Target, a bacterial BIG2 domain-containing protein (possibly a single domain of it): MFKKLKFKTVLISFMFFIFSCDDNNSESVETVSSIVVSPVNPLTEPNKATQFYALVISSSNKELLDQPIVWKSSNEDVAIVDEKGMVTSKNQGYSDITAELGDVKGSSQIVVSSIRKRVLSEMFTSST

Starting nanobody: EVQLVESGGGLVQAGGSLRLSCVASGITSDRPRMAWYRQPPGNERDWVATIVNEVTKYADSVKGRFTVSRDNAKNTLYLQMNSLEPEDTATYYCWDHDSKIWGQGTLVTVSS

The two are predicted to dock like this:
């Protein structure tokens, strides 16, 4: 089959067609399959910055770079996220940090607690 | 400025193993997201593996045979490659997400 749609600029452009070059239709059939967000369920304190990453995986199980991720925080009183995935914690609580590409989403919950250091120290120092 | 230098490539028989290293030098900042890519002769650069904090992901073609890891004290990313096949022949590149820096590459040739 030689008939191909007009060549379009797309955010994802991988070519796997044997005959795709005849019409200059280089539009990839790759689609976004999943998004993995890291760090996974981080624990932090108020007034800290944590860089979040979106690992975008295509329908052919390849990492896609430089995707136009939309970042969202489910609770901006607890943590806010900028357009580059930098999360700034504010108040104690929980927020889901979600990376979105169209209908595909991935999330990780940030936990903000002002007592994290003390609880961990008591856990390790109260051995007797 | 960050520089990435890969090493450990070479000629190996099919079924063999190699361990690649990628040493980061220059400005010492955290590099939580790094990756290995490879470029077979005459082909486009393909994703091999990514490590993000403690999360690792692999391309289907290498899953179960390759392992990505790192030693933060040495600023070194590793790729352990086992059960090598001729189709693994490529120049292997290390990539750092935050700095957008690629290494110069190390050639791996797998002979049958």
């Amino acid at each position: 089959m030689f008939k191909k749609l007009k060549f379009k600029t797309v955010l994802i452009s991988f070519m796997f067609f044997i005959f795709s070059c005849d019409d200059n239709n280089s539009e990839s059939v790759e689609t976004v399959s999943s998004i993995v967000v890291s760090p996974v369920n981080p624990l932090t304190e108020p007034n800290k910055a944590t860089q979040f990453y979106a690992l975008v995986i295509s329908s052919s199980n390849k990492e896609l770079l430089d995707q136009p991720i939309v970042w969202k925080s489910s609770n901006e009183d607890v943590a806010i996220v900028d357009e580059k995935g930098m999360v700034t914690s504010k108040n104690q609580g929980y927020s889901d940090i979600t990376a979105e590409l169209g209908d595909v989403k991935g999330s990780s919950q940030i936990v903000v607690s002002s007592i994290r250091k003390r609880v961990l120290s008591e856990m390790f120092t109260s051995s007797t | 400025e960050v520089q990435l230098v890969e090493s450990g490539g070479g000629l190996v028989q099919a079924g063999g193993s190699l361990r690649l290293s990628c040493v980061a030098s220059g400005i010492t900042s955290d590099r939580p997201r790094m990756a290995w890519y490879r470029q077979p002769p005459g082909n486009e650069r393909d994703w091999v593996a990514t490590i993000v904090n403690e999360v690792t992901k692999y391309a289907d073609s290498v899953k179960g045979r390759f392992t990505v890891s790192r030693d933060n004290a040495k600023n070194t990313l590793y790729l352990q490659m086992n059960s090598l096949e001729p189709e693994d022949t490529a120049t292997y590149y290390c990539w750092d997400h935050d700095s957008k820096i690629w290494g110069q590459g190390t050639l791996v040739t797998v002979s049958s």

The site comprised strand residues V36–S38, Y53–L55, I57 and N61–E63 of the target, along with its loop residues P39, V40, L65 and D66. Numbering runs sequentially along each chain, not by an antibody scheme. Every structure, and every gain, loss or tie reported here, was computed rather than measured. Each mutant was built on and compared with the baseline, the best design up to that point.

The first swap was H97Y in CDR3, where the histidine rested against target Y53. Predicted binding seemed weaker than for the baseline. The tyrosine found no lasting partner and binder D98 also lost hold of Y53, although binder W47 and K57 reached target I57 and V36, respectively. The larger ring may have fitted poorly here.

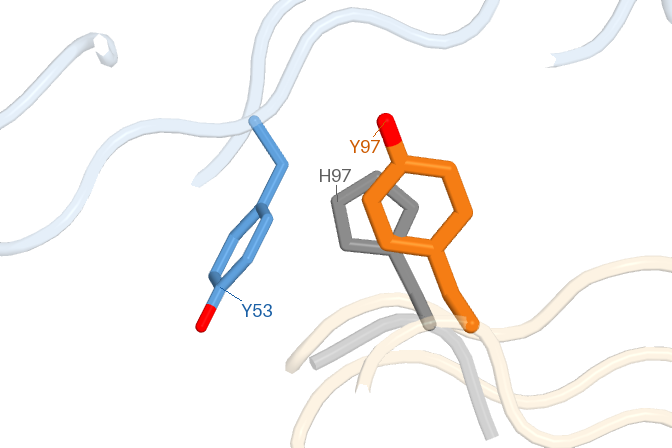
H97Y beside target Y53, with the old side chain in gray, the new one in orange and target residues in blue. The close-ups each come from a single predicted structure, whose polar contacts are dashed; a bond that most other predictions lack is treated as absent in the text.

V55N changed a CDR2 valine that only grazed target V36, S38 and V40. With this swap, the binder was predicted to bind far less avidly. The mutant could not be placed reliably on the target, so there were no contacts to read. A polar amide plausibly suited the two target valines badly.

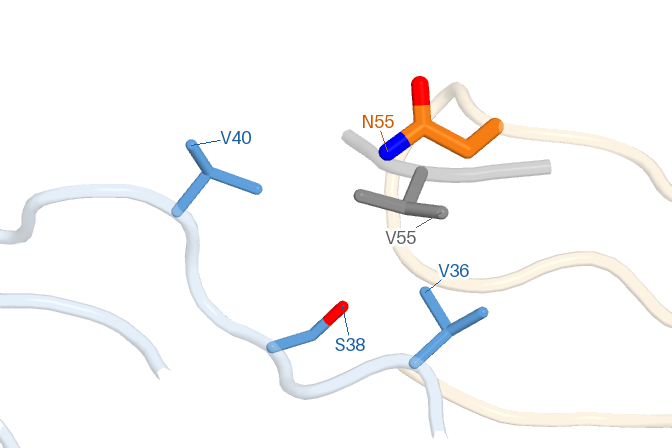
V55N with target V36, S38 and V40.

R33L replaced a CDR1 arginine that lay against target Y53 and L55, hydrogen-bonded to the A54 backbone and formed a salt bridge with E63. With leucine in place, modelled binding was about the same as for the baseline. Leucine kept the contacts with Y53 and L55 but neither polar one. Arginine's polar bonds may only just have repaid the cost of taking its charge out of water.

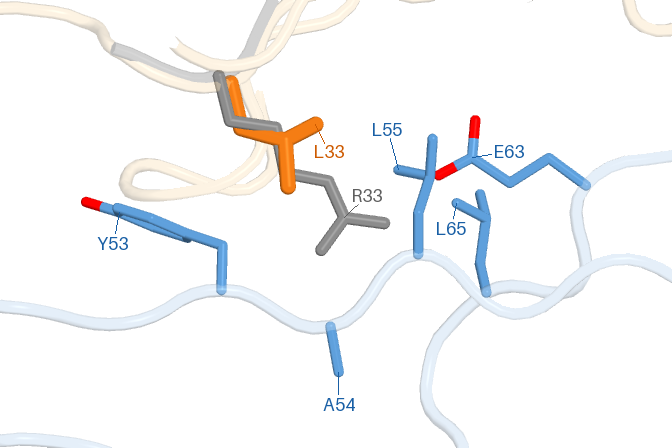
R33L with target Y53, A54, L55, E63 and L65.

D98N altered a CDR3 aspartate that leaned on target Y53 and hydrogen-bonded to it. Computed binding strength seemed level with the baseline. Asparagine merely brushed Y53, which suggested that neither the charge nor the bond was worth much.

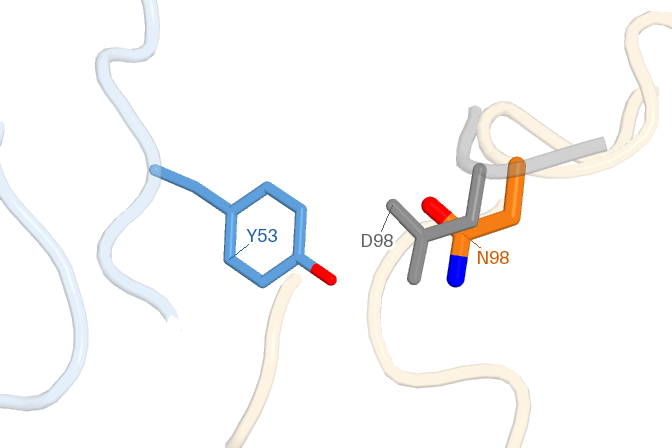
D98N beside target Y53.

D98T put a short, branched side chain in place of the same aspartate and its bond to target Y53. The binder was expected to bind just as before. Threonine made no persistent contact with the target, so this contact appeared dispensable.

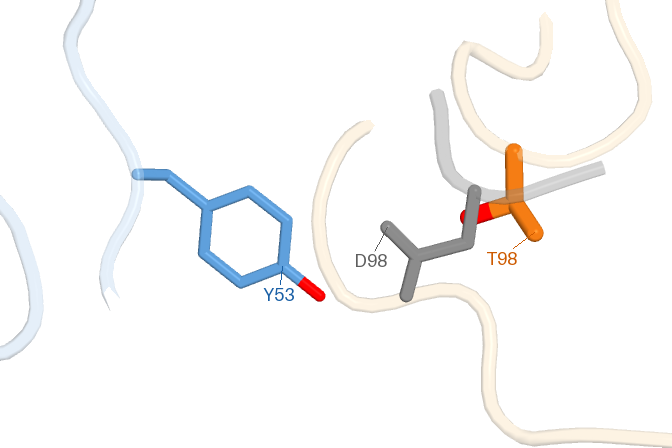
D98T beside target Y53.

D98F offered an aromatic ring where the aspartate met target Y53. Predicted binding was again about the same as for the baseline. The ring did not settle against the target, and binder H97 came away from Y53 too. Since this cost nothing evident, the lost Y53 contacts alone were unlikely to explain the H97Y result.

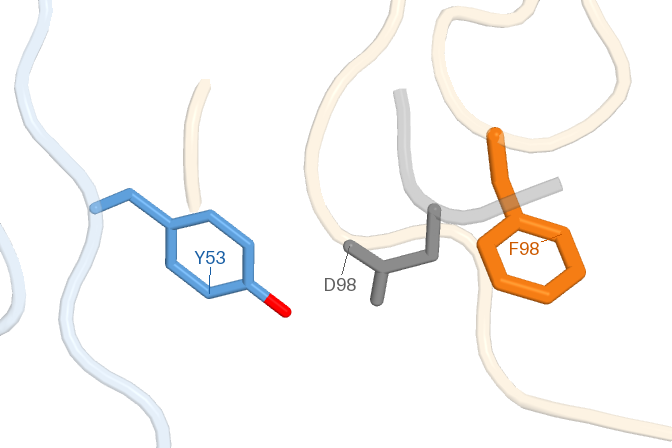
D98F beside target Y53.

V55A shortened the CDR2 valine at the edge of target V36, S38 and V40. Modelled binding seemed far weaker than for the baseline. As with asparagine, no dependable binding arrangement emerged. Alanine is nonpolar but small, so the position apparently needed hydrophobic bulk, however light the valine's touch had looked.

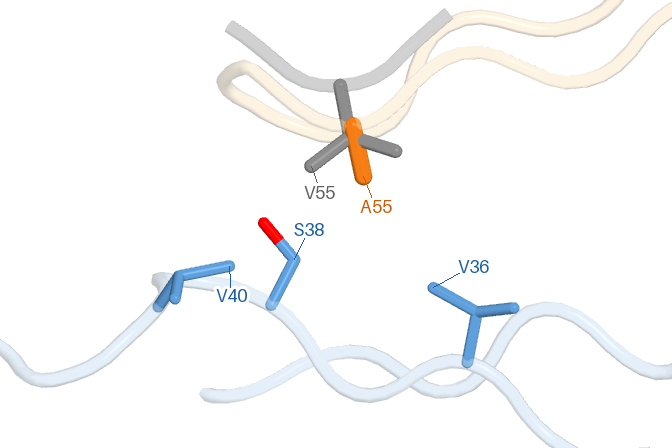
V55A with target V36, S38 and V40.

V55I lengthened that valine by one carbon, next to the same target V36, S38 and V40. With it, the binder was predicted to bind more avidly. Isoleucine sat firmly against these residues, probably filling space that valine left open while keeping the branched, nonpolar character that asparagine and alanine lacked. The swap entered the baseline.

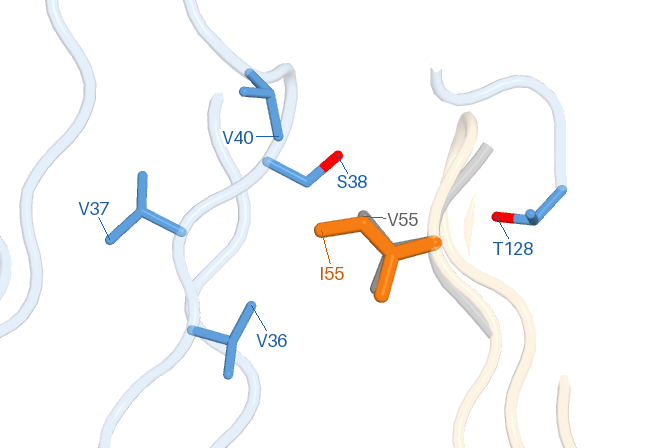
V55I with target V36, V37, S38, V40 and T128, the old binder laid onto the new pose.

E54N and W95L came together. In CDR2, E54 touched target V40 and hydrogen-bonded to its backbone, while in CDR3, W95 covered target L65. With both in place, computed binding was weaker than for the baseline. N54 lost V40, L95 still met L65, and binder H97 moved from target Y53 to L65. The smaller leucine may have let CDR3 rearrange, but the loss could not be assigned to either swap.

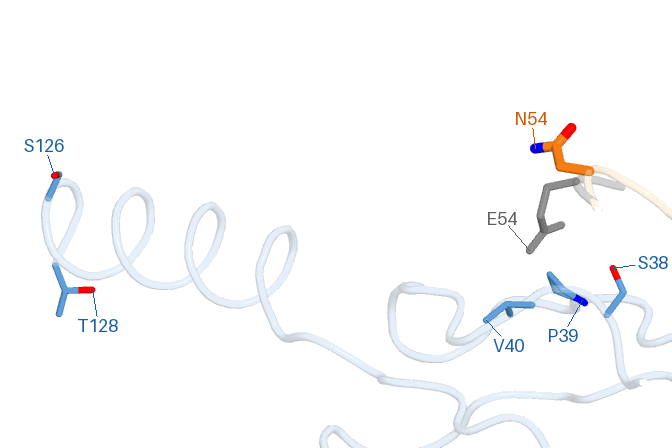
E54N with target S38, P39, V40, S126 and T128.

The next mutant paired E54G, which removed the glutamate bonded to target V40, with T56I, at a CDR2 position that had no regular target contact. Predicted binding seemed stronger than for the baseline. Neither new residue engaged the target steadily. Instead, binder N53 settled against target S38 and P39, and the backbone of binder Y58 regained a hydrogen bond to target N61. Binder R33 left target L55, binder V52 left target S38, and the salt bridge from binder K100 to target D66 disappeared. Glycine's flexibility or isoleucine's preference for an extended backbone may have reseated CDR2, though neither was tested alone. Both swaps were carried forward.

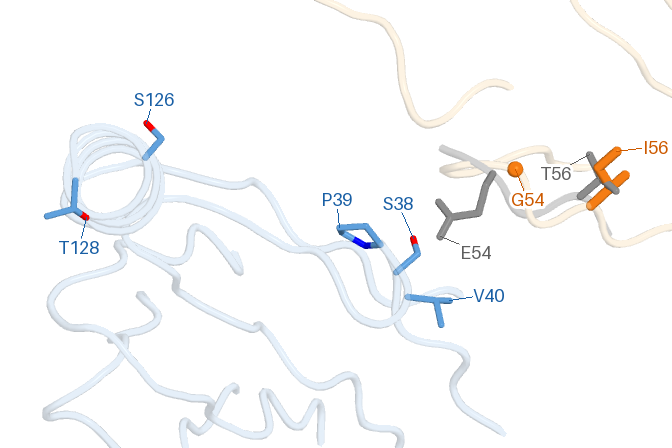
E54G and T56I with target S38, P39, V40, S126 and T128.

D98R reversed the charge of the aspartate that still bonded to target Y53. The binder was expected to bind far less avidly. Arginine found no stable partner, and the nanobody shifted on the target. Neutral replacements had been tolerated, albeit on an earlier baseline, so the likely trouble was the long, positive side chain more than the missing aspartate.

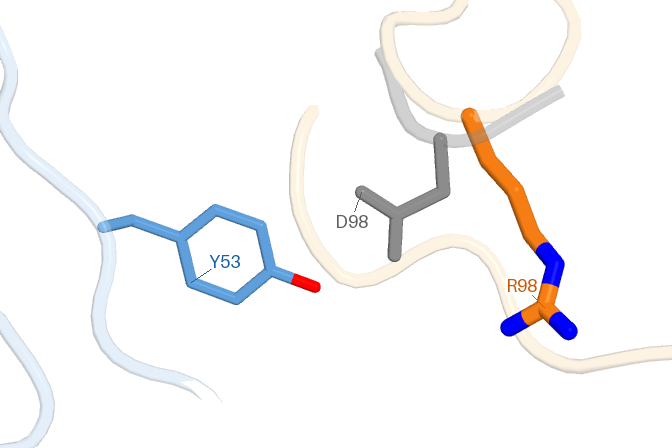
D98R beside target Y53.

R33Y replaced the CDR1 arginine, which by now touched target Y53, bonded to the A54 backbone and paired with E63. With tyrosine in place, modelled binding was far stronger than for the baseline. The ring lay against Y53 and E63 and the residue hydrogen-bonded to E63, while binder W47 gained contact with target N61. Tyrosine probably combined what leucine and arginine had each offered in part: a broad nonpolar surface and a partner for E63, with no charge of its own to bury. It joined the baseline.

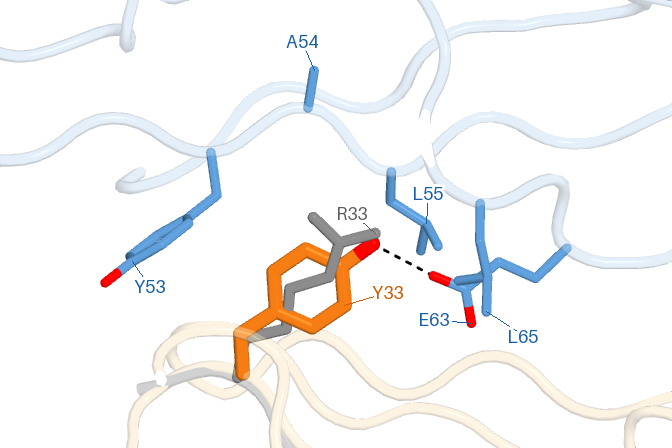
R33Y with target Y53, A54, L55, E63 and L65.

T50I and Y58N were made together in CDR2. T50 sat against target L55 and E63 and hydrogen-bonded to E63, while Y58 bonded to target N61 through its backbone. Computed binding seemed far weaker than for the baseline. N58 kept the backbone bond. I50 still touched L55 and E63 but had no hydroxyl to offer, and binder W47 also lost its bond to E63, although binder Y37 gained one. Crowding that carboxylate with a nonpolar group was a plausible cause, but Y58N could have contributed.

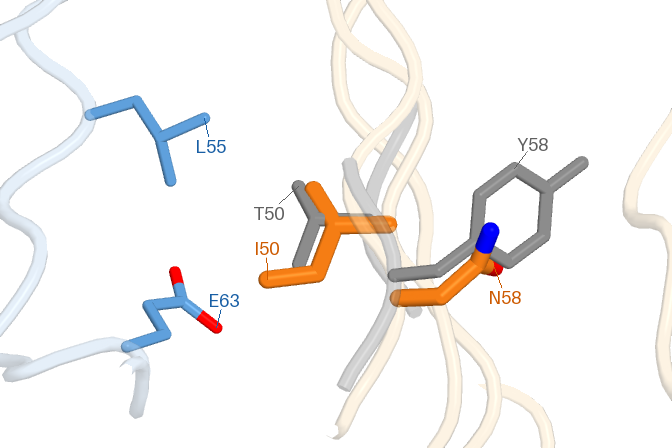
T50I and Y58N with target L55 and E63.

Y33L exchanged the tyrosine spanning target Y53 and E63 for leucine. With this swap, the binder was predicted to bind far less avidly. Leucine held Y53 but not E63. Binder V52 traded target L55 for S38, and binder N53 lost target P39. The result agreed with leucine having only matched arginine earlier, and suggested that the advantage lay in tyrosine's ring and hydroxyl.

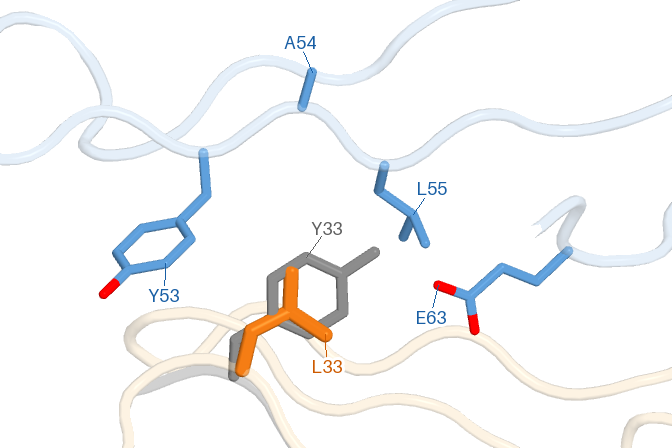
Y33L with target Y53, A54, L55 and E63.

A59D added a charge to CDR2 where alanine just skimmed target N61. Modelled binding was about the same as for the baseline. The aspartate formed a salt bridge with target K62, yet the swap was not kept. That lysine already paired with binder D46, and another ion pair there may have gained no more than it cost in lost hydration.

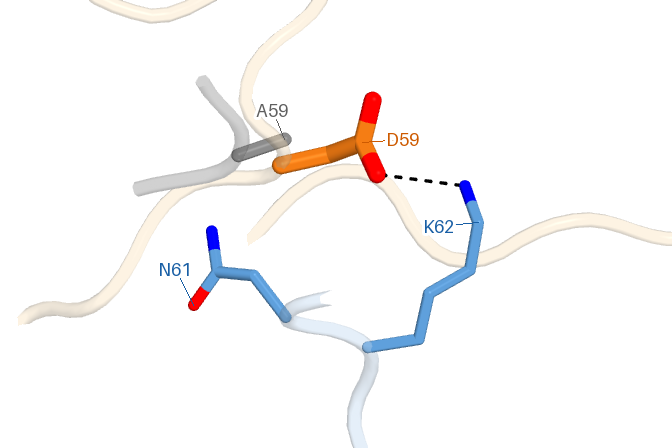
A59D with target N61 and K62.

Y58W enlarged the CDR2 residue whose backbone bonded to target N61. Predicted binding strength seemed level with the baseline. Tryptophan kept that bond and added nothing, as might be expected when the main chain makes the contact.

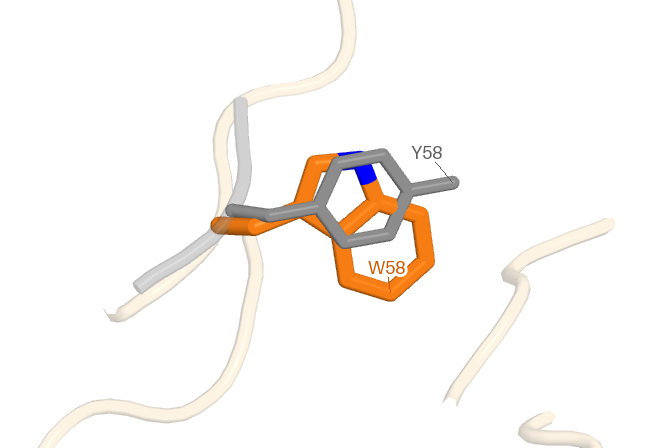
Y58W, with no target residue near enough to be drawn.

Y33E and Y58R placed charges at the tyrosine bridging target Y53 and E63 and at the one whose backbone held target N61. The binder was expected to bind far less avidly. It adopted a different pose in which neither new residue kept a target contact. Glutamate would lack the ring and could repel E63, though the share due to arginine was unknown.

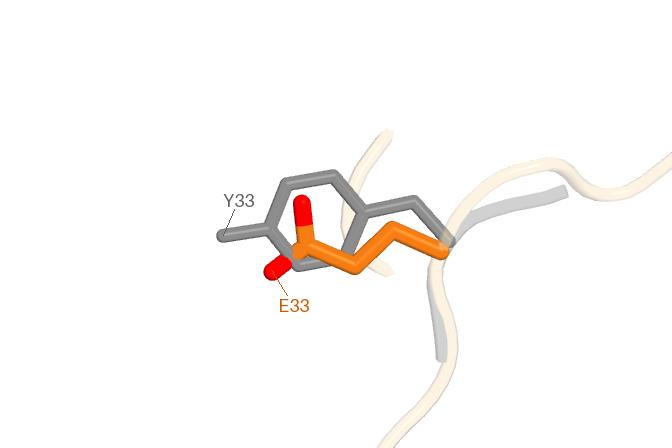
Y33E, with the old binder laid onto the new pose and no target residue near enough to be drawn.

T50H put a ring in place of the threonine tucked against target L55 and bonded to E63. With histidine in place, computed binding was far weaker than for the baseline, and no trustworthy pose was found. Histidine can donate a hydrogen bond, so size or geometry was the likelier obstacle. Together with the T50I mutant, this suggested a tight spot suited to a small hydroxyl-bearing residue.

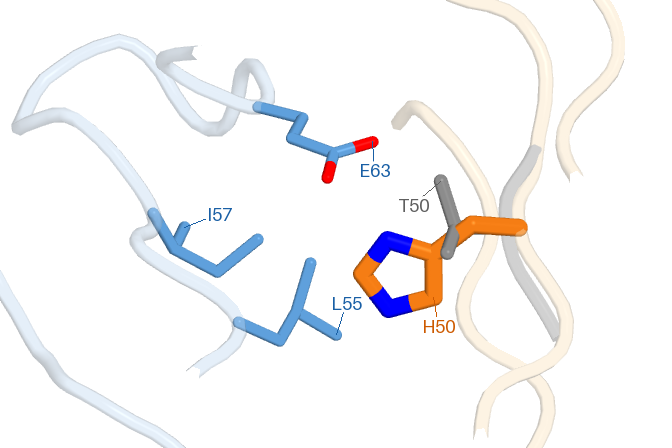
T50H with target L55, I57 and E63, the mutant laid onto the earlier design's pose.

The best design overall carried R33Y, E54G, V55I and T56I. It was predicted to bind far more strongly than the starting nanobody, and its interface was modelled with confidence.

Final nanobody: EVQLVESGGGLVQAGGSLRLSCVASGITSDRPYMAWYRQPPGNERDWVATIVNGIIKYADSVKGRFTVSRDNAKNTLYLQMNSLEPEDTATYYCWDHDSKIWGQGTLVTVSS

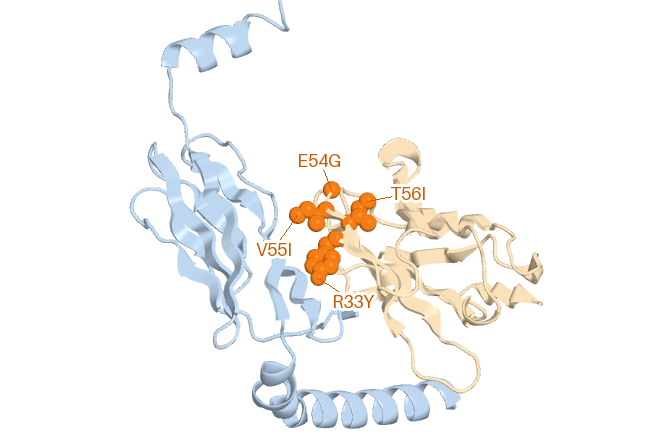
The final complex, with the target in pale blue, the binder in pale orange and the side chains that differ from the start as orange spheres.

The predictions favored a binder that surrounded target E63 with neutral hydrogen-bond donors and covered the nonpolar surface nearby. That meant tyrosine at binder position 33, spanning target Y53 and E63, a small threonine at 50 against L55 and E63, and the framework W47 also bonding to E63. At binder position 55 they favored a bulky, branched hydrophobe, isoleucine over valine, against target V36 and V40. G54 and I56 were favored as a pair, apparently for their effect on the loop. Around this core, binder P32 and H97 met target Y53, V52 and K57 met L55, N53 bonded to S38, D60 bonded to N61, D46 paired with K62, and W95 covered L65, though most of these were never varied.

There was latitude for neutral residues at binder position 98, tryptophan at 58 and aspartate at 59, but none brought a predicted gain, even with a new salt bridge. The predictions argued against a small or polar residue at 55, a larger one at 50, giving up tyrosine at 33, tyrosine at 97 and arginine at 98.